Editing a minibinder against an EH domain-containing protein

The starting design is a 68-residue minibinder that rests its second helix against a largely helical patch of its target, an EH domain-containing protein.

Target sequence: PLCVILFVFVQLSNGNAAYEHYYRQLDPANTGKISAGDAAQFLKKSGLSDSTLGKIWDLADSDRKGYLDKRGFFIALRLVASAQGGNDISRNSLNKNVPAPKFVSVKL

Starting binder sequence: EDDDDDDDDDDDEAAASGSAKSLLIIINKRIIRRIKRSRGGNSPDAKRRISLYKQQIAQLKAELANDQ

Backbone model:
């Protein structure tokens, strides 16, 4: 069968190329890992409060590893976009159709 | 009343609140809380993981103090 992992990324991004674009900015070597420091610096540009971003991290880093893999990063992007639209941060936010998130000083 | 005198500048970190280190401290605190509330939260492995995150928090706080 086809690789289910690739299909998951399309589902998480709703096919929006911005998600892959942001990921490549943070992991240009395609190591599969984004450090917590790099992710935190990037996520702060969303304009969301630290409390909200902490909740987003909880859902994105479900294994509590202290870094994000690509799947976790896409989850974080969806949650940022949902929060920017005024929605509560919850597991149900992963099922909503949301636009790409916006980040200050980050060009697509 | 003026008995509440801990309001000097806890909120005066607007410039510092833009720091990624502040977010990292919050992230680590939330990870610790989730480990403690999980079924294995008192296990030796859980205690080791919590200790590592506490060490990182202390390091981040020290770095924030130096950055002002």
């Amino acid at each position: 069968p086809l690789c289910v992992i690739l299909f998951v990324f399309v589902q998480l991004s709703n096919g929006n190329a911005a998600y892959e674009h942001y990921y490549r900015q943070l992991d240009p070597a395609n190591t599969g890992k984004i450090s917590a420091g790099d992710a935190a610096q990037f996520l702060k540009k969303s304009g969301l409060s630290d409390s909200t971003l902490g909740k987003i991290w909880d859902l994105a880093d479900s294994d509590r590893k202290g870094y994000l893999d690509k799947r976790g990063f896409f989850i974080a992007l969806r949650l940022v976009a949902s929060a920017q639209g005024g929605n509560d941060i919850s597991r149900n936010s992963l099922n909503k159709n949301v636009p790409a998130p916006k980040f200050v000083s980050v060009k697509l | 009343e003026d008995d509440d005198d801990d309001d000097d500048d806890d909120d005066d970190e607007a410039a510092a609140s833009g720091s990624a280190k502040s977010l990292l401290i919050i992230i680590n605190k939330r990870i610790i809380r989730r480990i403690k509330r999980s079924r294995g939260g008192n296990s030796p492995d859980a205690k080791r993981r919590i200790s590592l995150y506490k060490q990182q928090i202390a390091q981040l706080k020290a770095e924030l103090a130096n950055d002002q």

The binder's A20, L23 and L24 cover the area around target A40, while its I26 meets target D50 and its I27 leans on target W57. Farther along, binder R30 forms a salt bridge with target D58, and binder R34 lies near the target's R64, another positive charge. All structures and binding changes here come from a computational model assessing predicted interfaces, with nothing measured. Each variant edits the best binder so far, called the parent.

What happens with L to D at position 23 and L to H at position 24? L23 touches target A40, K44, D50 and L53, and L24 covers target A36, G37 and A40. The variant comes out far behind in the prediction, and no reliable pose emerges. Losing hydrophobic cover and placing a negative charge near target D50 could both contribute.

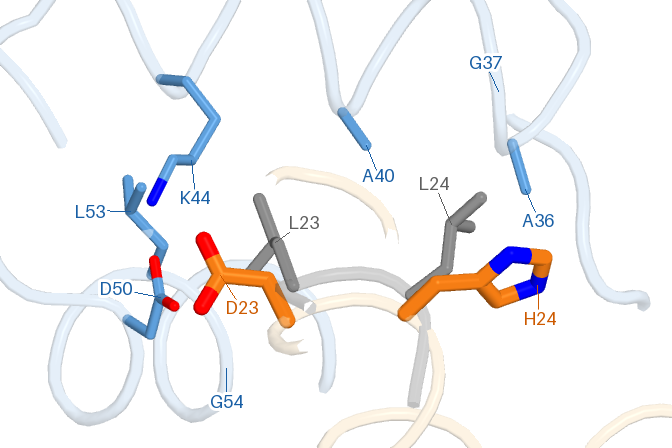
L to D at position 23 and L to H at position 24, laid onto the parent's pose near target A40, K44 and D50, with old side chains gray, new ones orange and target residues blue. The close-ups each come from a single predicted structure, whose polar contacts are dashed; some don't hold up in repeat predictions, and the text doesn't count them.

How about I to N at position 31 with L to M at position 52? I31 only grazes target W57, and L52 has no lasting target contact. The predicted effect is positive, and both edits carry forward. N31 hydrogen bonds to target W57, while M52 stays off the interface. An amide can accept a bond from tryptophan's ring NH, a plausible source of the gain, though the edits are not tested separately.

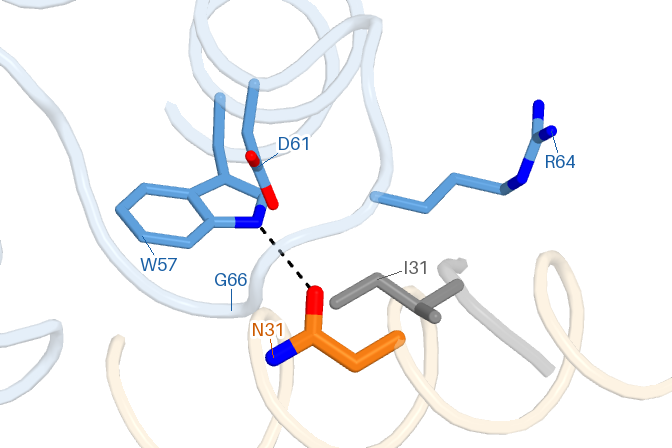
I to N at position 31, beside target W57, D61 and R64.

What do L to E at position 24 and I to F at position 27 do? In this parent, L24 lies against target A36 and G37, and I27 against target W57. The pair comes out ahead in the prediction and is kept. E24 retains the leucine's contacts, while F27 spreads across target A36, A39, A40, L43, L53, G54 and W57. The broad ring probably fills this nonpolar hollow more completely.

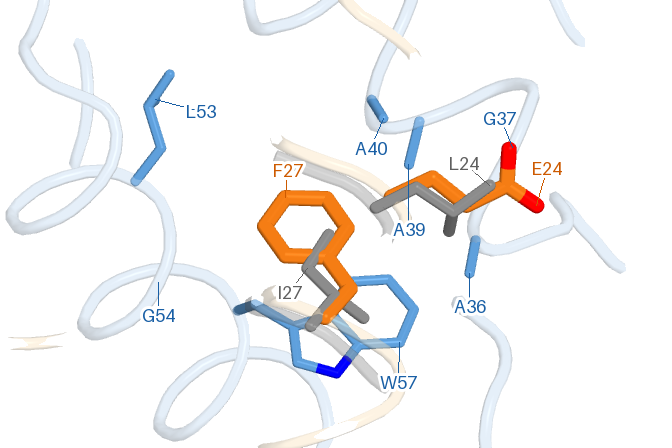
I to F at position 27 and L to E at position 24, with target A36, A40, L53 and W57.

What follows from I to L at position 26 and F to M at position 27? I26 rests on target D50, and F27 occupies the hollow beside target W57. The prediction puts this variant behind. L26 still meets target D50, but M27 reaches only target A36, A40 and W57. A slender, flexible chain seems a poor substitute for the ring, even though both are hydrophobic.

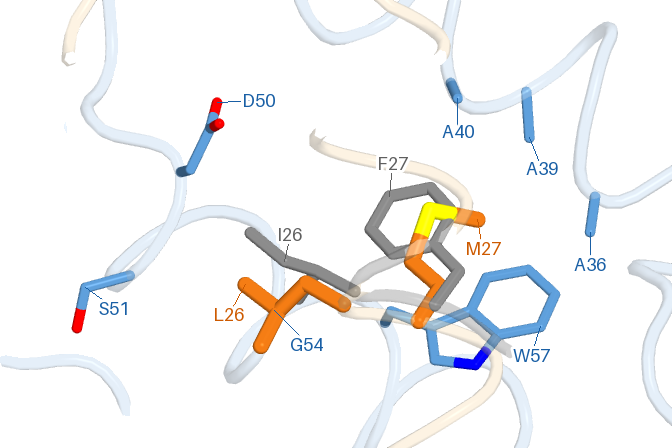
F to M at position 27 and I to L at position 26, near target A40, D50 and W57.

How does the binder fare with I to R at position 26 and R to A at position 30? I26 touches target D50. R30 lies along target G54, K55 and D58, bonding to the G54 backbone and pairing with D58's charge. The predicted effect is negative. R26 gains a hydrogen bond to the target's D50 backbone, but A30 hardly reaches the surface, and binder R34 loses its hold on target D61. The new bond apparently cannot cover those losses.

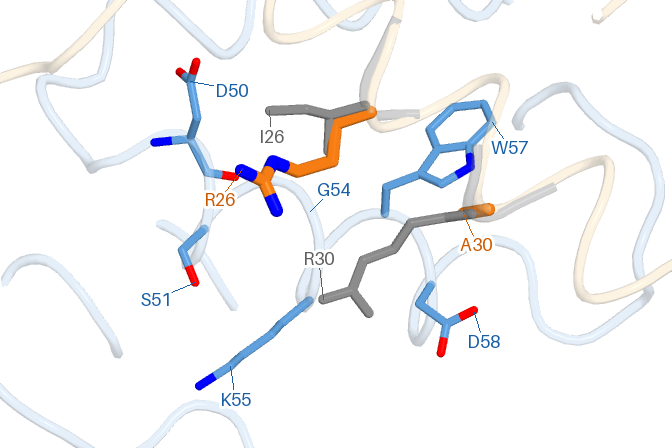
R to A at position 30 and I to R at position 26, with target D50, G54 and D58.

What about L to V at position 23 and N to S at position 28? L23 sits among target A40, K44, D50 and L53, while N28 just brushes target A36. This variant falls behind in the prediction. V23 no longer reaches target D50, and S28 makes no stable contact. Leucine's extra length may matter, as may its greater preference for a helix.

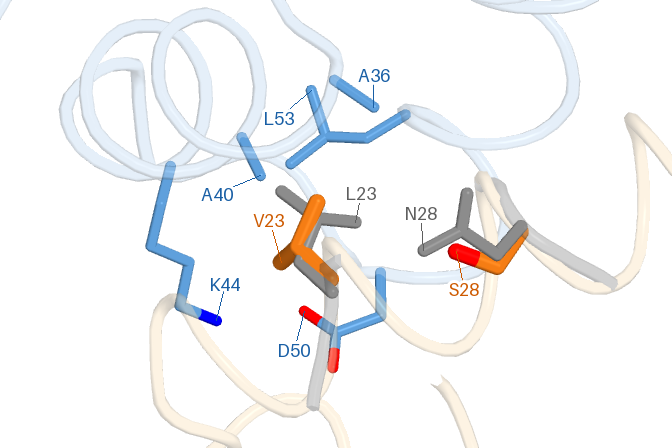
L to V at position 23 and N to S at position 28, near target A36, K44, D50 and L53.

Where do I to K at position 26 and R to Y at position 30 leave the design? I26 contacts target D50, and R30 bonds with target G54 and D58. They leave it behind the parent in the prediction. K26 extends over target D50, S51 and G54. Y30 lies against target G54 and D58 without the hydrogen bond or salt bridge, suggesting that touching this polar spot is not enough.

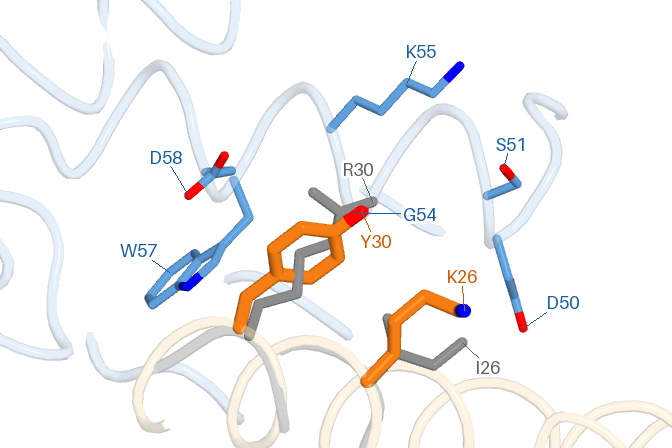
R to Y at position 30 and I to K at position 26, beside target D50, G54 and D58.

What comes of A to H at position 16 and N to G at position 31? A16 skims target D50, while N31 rests against target W57 and hydrogen bonds to it. The effect is predicted to be negative. H16 remains marginal, G31 has no lasting contact, and binder R34 loses its salt bridge to target D61. Glycine removes the amide and may also loosen the helix.

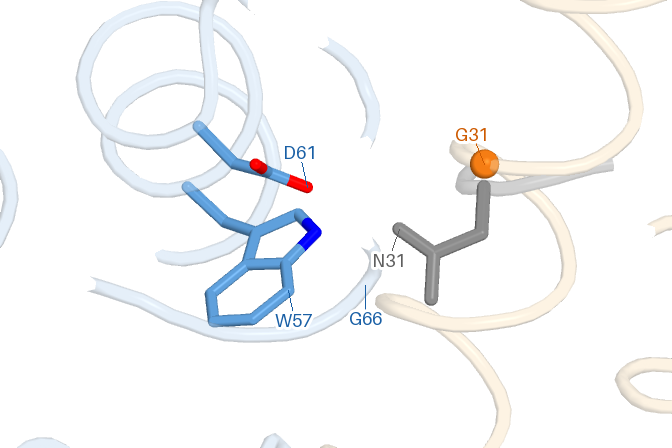
N to G at position 31, with target W57, D61 and G66.

How do E to S at position 1 and N to Y at position 28 play out? E1 is off the interface, and N28 makes only glancing contact with target A36. The variant comes out ahead in the prediction and becomes the parent. S1 stays free, while Y28 settles against target A36. Binder F27 gives up target A36 and A39 but gains a backbone hydrogen bond to target W57, and binder N31 adds a bond to target D61. The tyrosine may help by subtly reseating the helix.

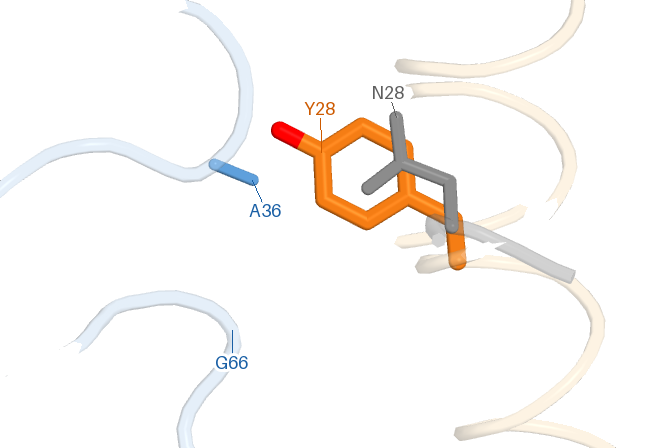
N to Y at position 28, near target A36 and G66.

What if the edits are D to E at position 4 and N to I at position 31? D4 has no regular partner, whereas N31 bonds to target W57 and D61 and touches target R64. The predicted effect is negative. E4 remains unengaged, and I31 contacts target W57 with no hydrogen bonds. This reversal supports the idea that asparagine's polar contacts drive the earlier gain.

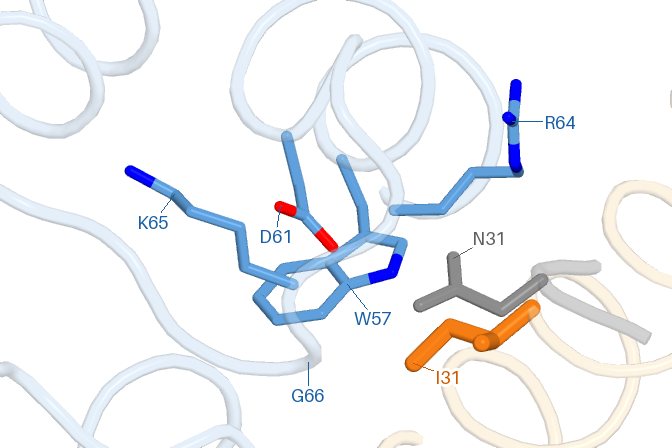
N to I at position 31, among target W57, D61 and R64.

And A to V at position 20 with N to Q at position 31? A20 touches target Q41, and N31 links target W57 and D61. The prediction places this variant far behind. V20 adds contact with target A40 and K44. Q31 turns to target R64 and G66, bonding to the R64 backbone. Glutamine may be too long to put its amide where asparagine does, though crowding by valine could also contribute.

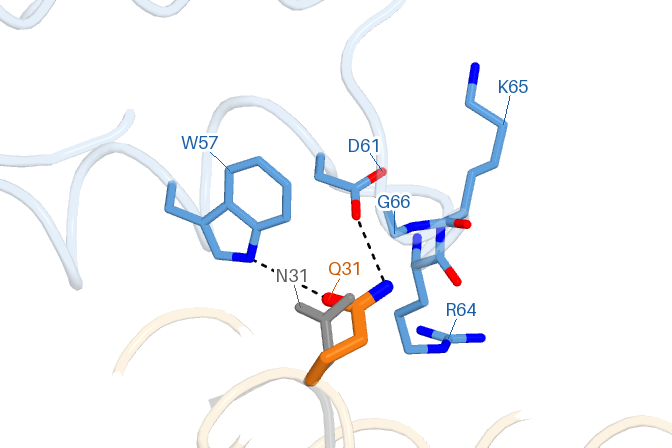
N to Q at position 31, with target W57, D61, R64 and G66.

What is the effect of R to H at position 30 and R to Y at position 34? Both arginines form salt bridges with target D58; R30 also bonds to the target backbone at G54, and R34 at D58 and D61. The variant comes out about level in the prediction, so the parent stays. H30 hydrogen bonds to target G54 and D58, and Y34 lies against target D58 and R64. Histidine's bonds, plus less repulsion near target R64, may offset the missing salt bridges.

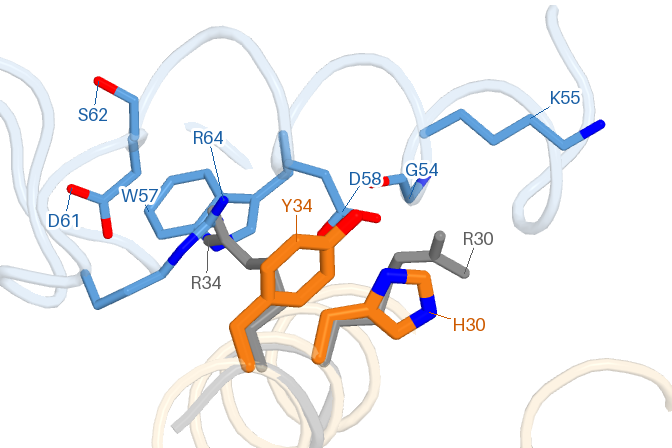
R to H at position 30 and R to Y at position 34, beside target G54, D58, D61 and R64.

Does anything shift with A to Y at position 15 and G to R at position 18? A15 grazes target D50, and the G18 backbone bonds to target K44. The predicted effect is roughly neutral, and neither edit is kept. Neither new residue holds a target contact, so that backbone bond appears to contribute little.

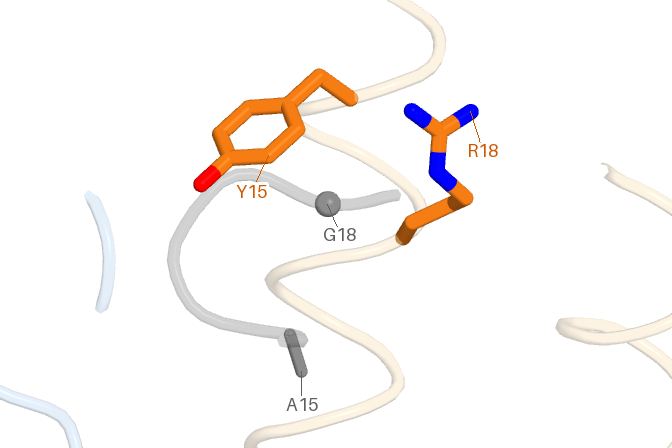
G to R at position 18 and A to Y at position 15, with the parent laid onto the new pose.

How about I to F at position 26 and R to F at position 30? I26 meets target D50, and R30 makes its polar links to target G54 and D58. This pair lands behind in the prediction. The rings touch the same target residues as their predecessors, but F30 cannot supply arginine's bonds, and binder R34 loses its bonds to the target backbone. Missing polar interactions are again a likely cause.

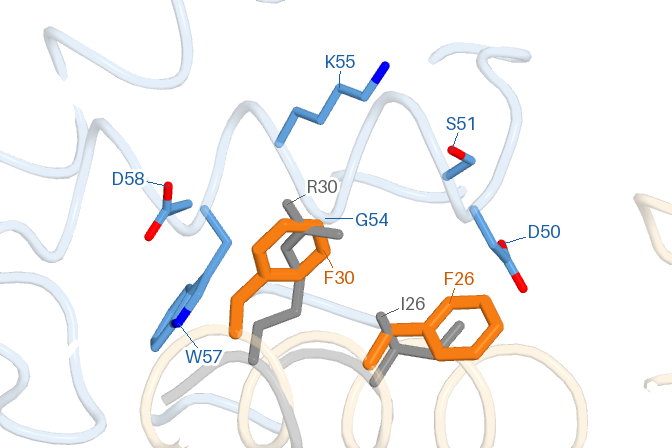
R to F at position 30 and I to F at position 26, near target D50, G54, K55 and D58.

What happens with K to G at position 29 and Y to F at position 53? K29 makes no lasting contact, while binder Y53 hydrogen bonds to the backbone of target R64, K65 and G66. The predicted effect is positive, and both edits join the parent. G29 stays off the target, and F53 rests against target K65 and G66 without those bonds. The contacts do not readily explain the gain.

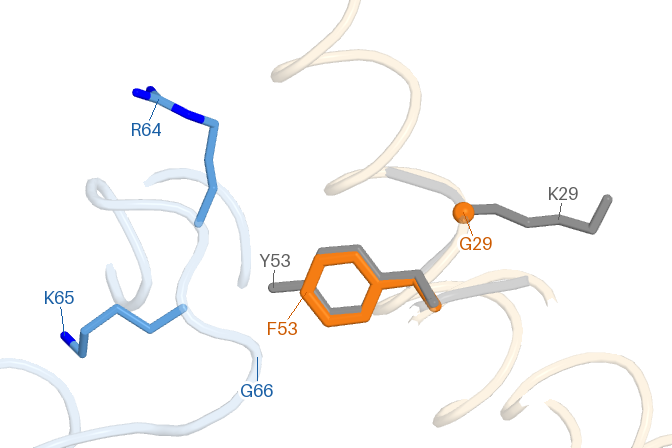
Y to F at position 53 and K to G at position 29, with target R64, K65 and G66.

What do A to M at position 20 and R to H at position 30 bring? A20 sits against target Q41, and R30 engages target G54, K55 and D58. In the prediction, the variant comes out behind. M20 still touches only target Q41. H30 keeps the bond to target G54 but, unlike the earlier histidine, makes none to target D58. That difference may matter, although methionine's bulk cannot be ruled out.

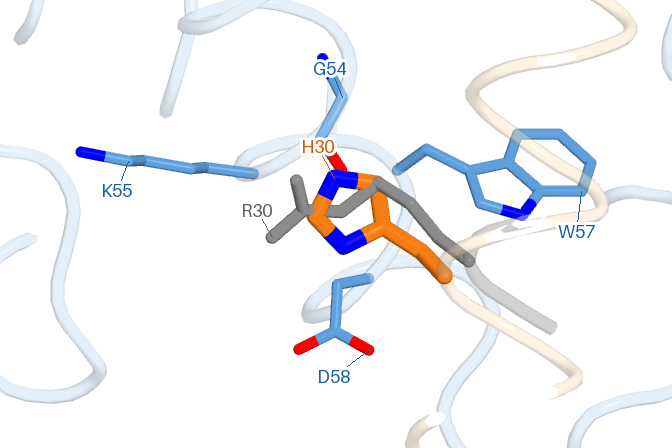
R to H at position 30, beside target G54, K55 and D58.

How does the design respond to D to Q at position 3 and D to E at position 4? Neither aspartate has a stable target contact. Predicted binding is about unchanged, and the parent stands. The replacements also stay clear of the target, as seems reasonable for a loop outside the interface.

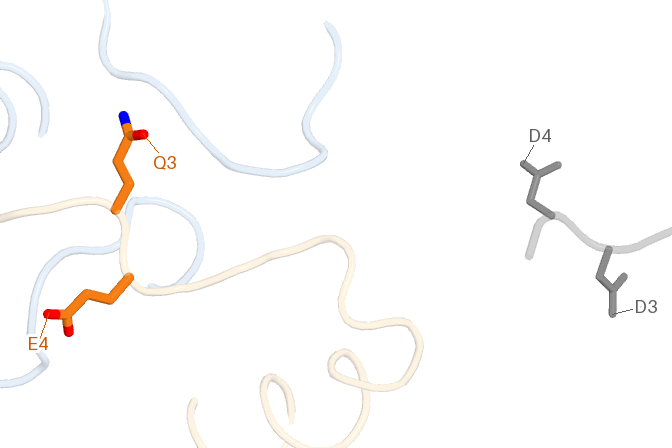
D to Q at position 3 and D to E at position 4, with the parent laid onto the new pose.

What about F to H at position 27 and R to K at position 49? F27 nestles among target A40, L53, G54 and W57, and R49 bonds to the target's R64 backbone. The predicted effect is strongly negative, with no dependable placement of the binder. A smaller, polar ring probably suits the hydrophobic hollow poorly, though the lysine may share responsibility.

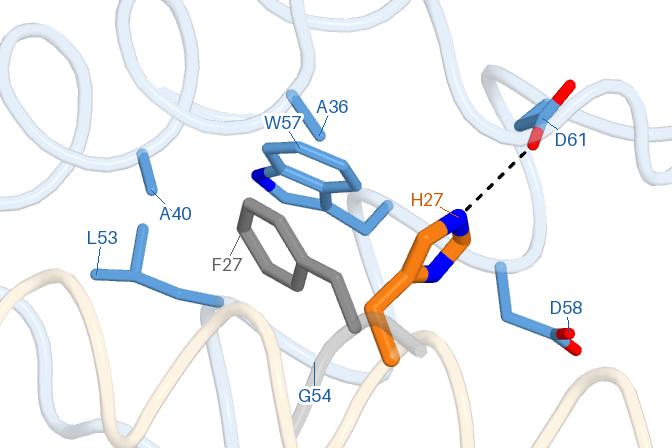
F to H at position 27, with target A40, L53, G54 and W57.

What follows from D to E at position 11 and D to L at position 45? Neither of these binder residues regularly touches the target. The prediction has the variant roughly even with the parent, which is retained. E11 and L45 find no target partners either, which likely accounts for the lack of change.

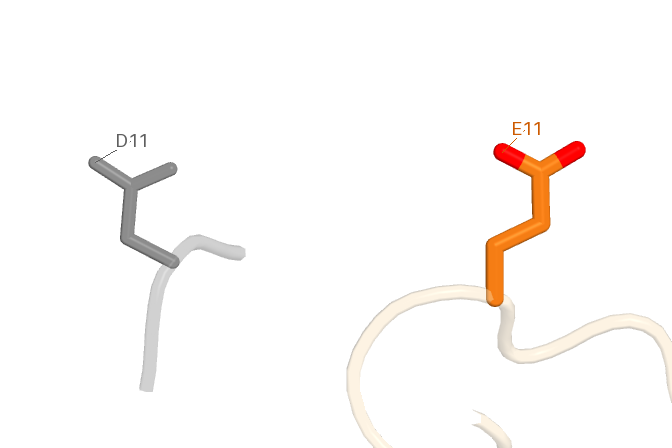
D to E at position 11, with the parent laid onto the new pose.

The best design overall is the variant that introduces G29 and F53, and it also carries S1, E24, F27, Y28, N31 and M52. It comes out far ahead of the start in the prediction, with a confidently modelled interface.

Final binder sequence: SDDDDDDDDDDDEAAASGSAKSLEIIFYGRNIRRIKRSRGGNSPDAKRRISMFKQQIAQLKAELANDQ

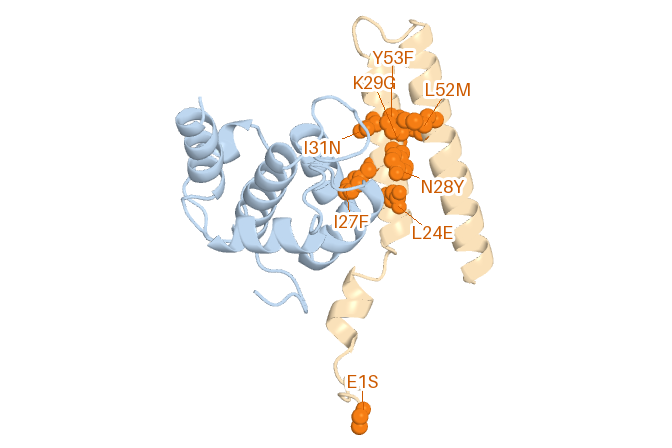
The final complex, with the target pale blue, the binder pale orange and side chains that differ from the start as orange spheres.

For this target, the predictions favor a binder helix with a hydrophobic anchor followed by well-placed polar groups. The anchor is leucine at position 23 and phenylalanine at position 27, covering the patch around target A40, L53 and W57, with tyrosine at position 28 against target A36. Position 30 does best with a side chain that bonds to both the target's G54 backbone and D58, as arginine does. Position 31 favors asparagine, whose short amide links target W57 and D61. Binder R34, I35, R49 and F53 meet the target loop around R64, although tyrosine at position 34 is tolerated alongside histidine at position 30.

Because the edits come in pairs, what to avoid is an inference. The predictions disfavor shorter or acidic residues at binder position 23, slender or polar ones at 27, alanine or large aromatic rings at 30, and glycine, isoleucine or glutamine at 31. No variant with extra bulk at position 20 or a replacement for isoleucine at 26 comes out ahead, and edits confined to the binder's acidic opening stretch make little predicted difference.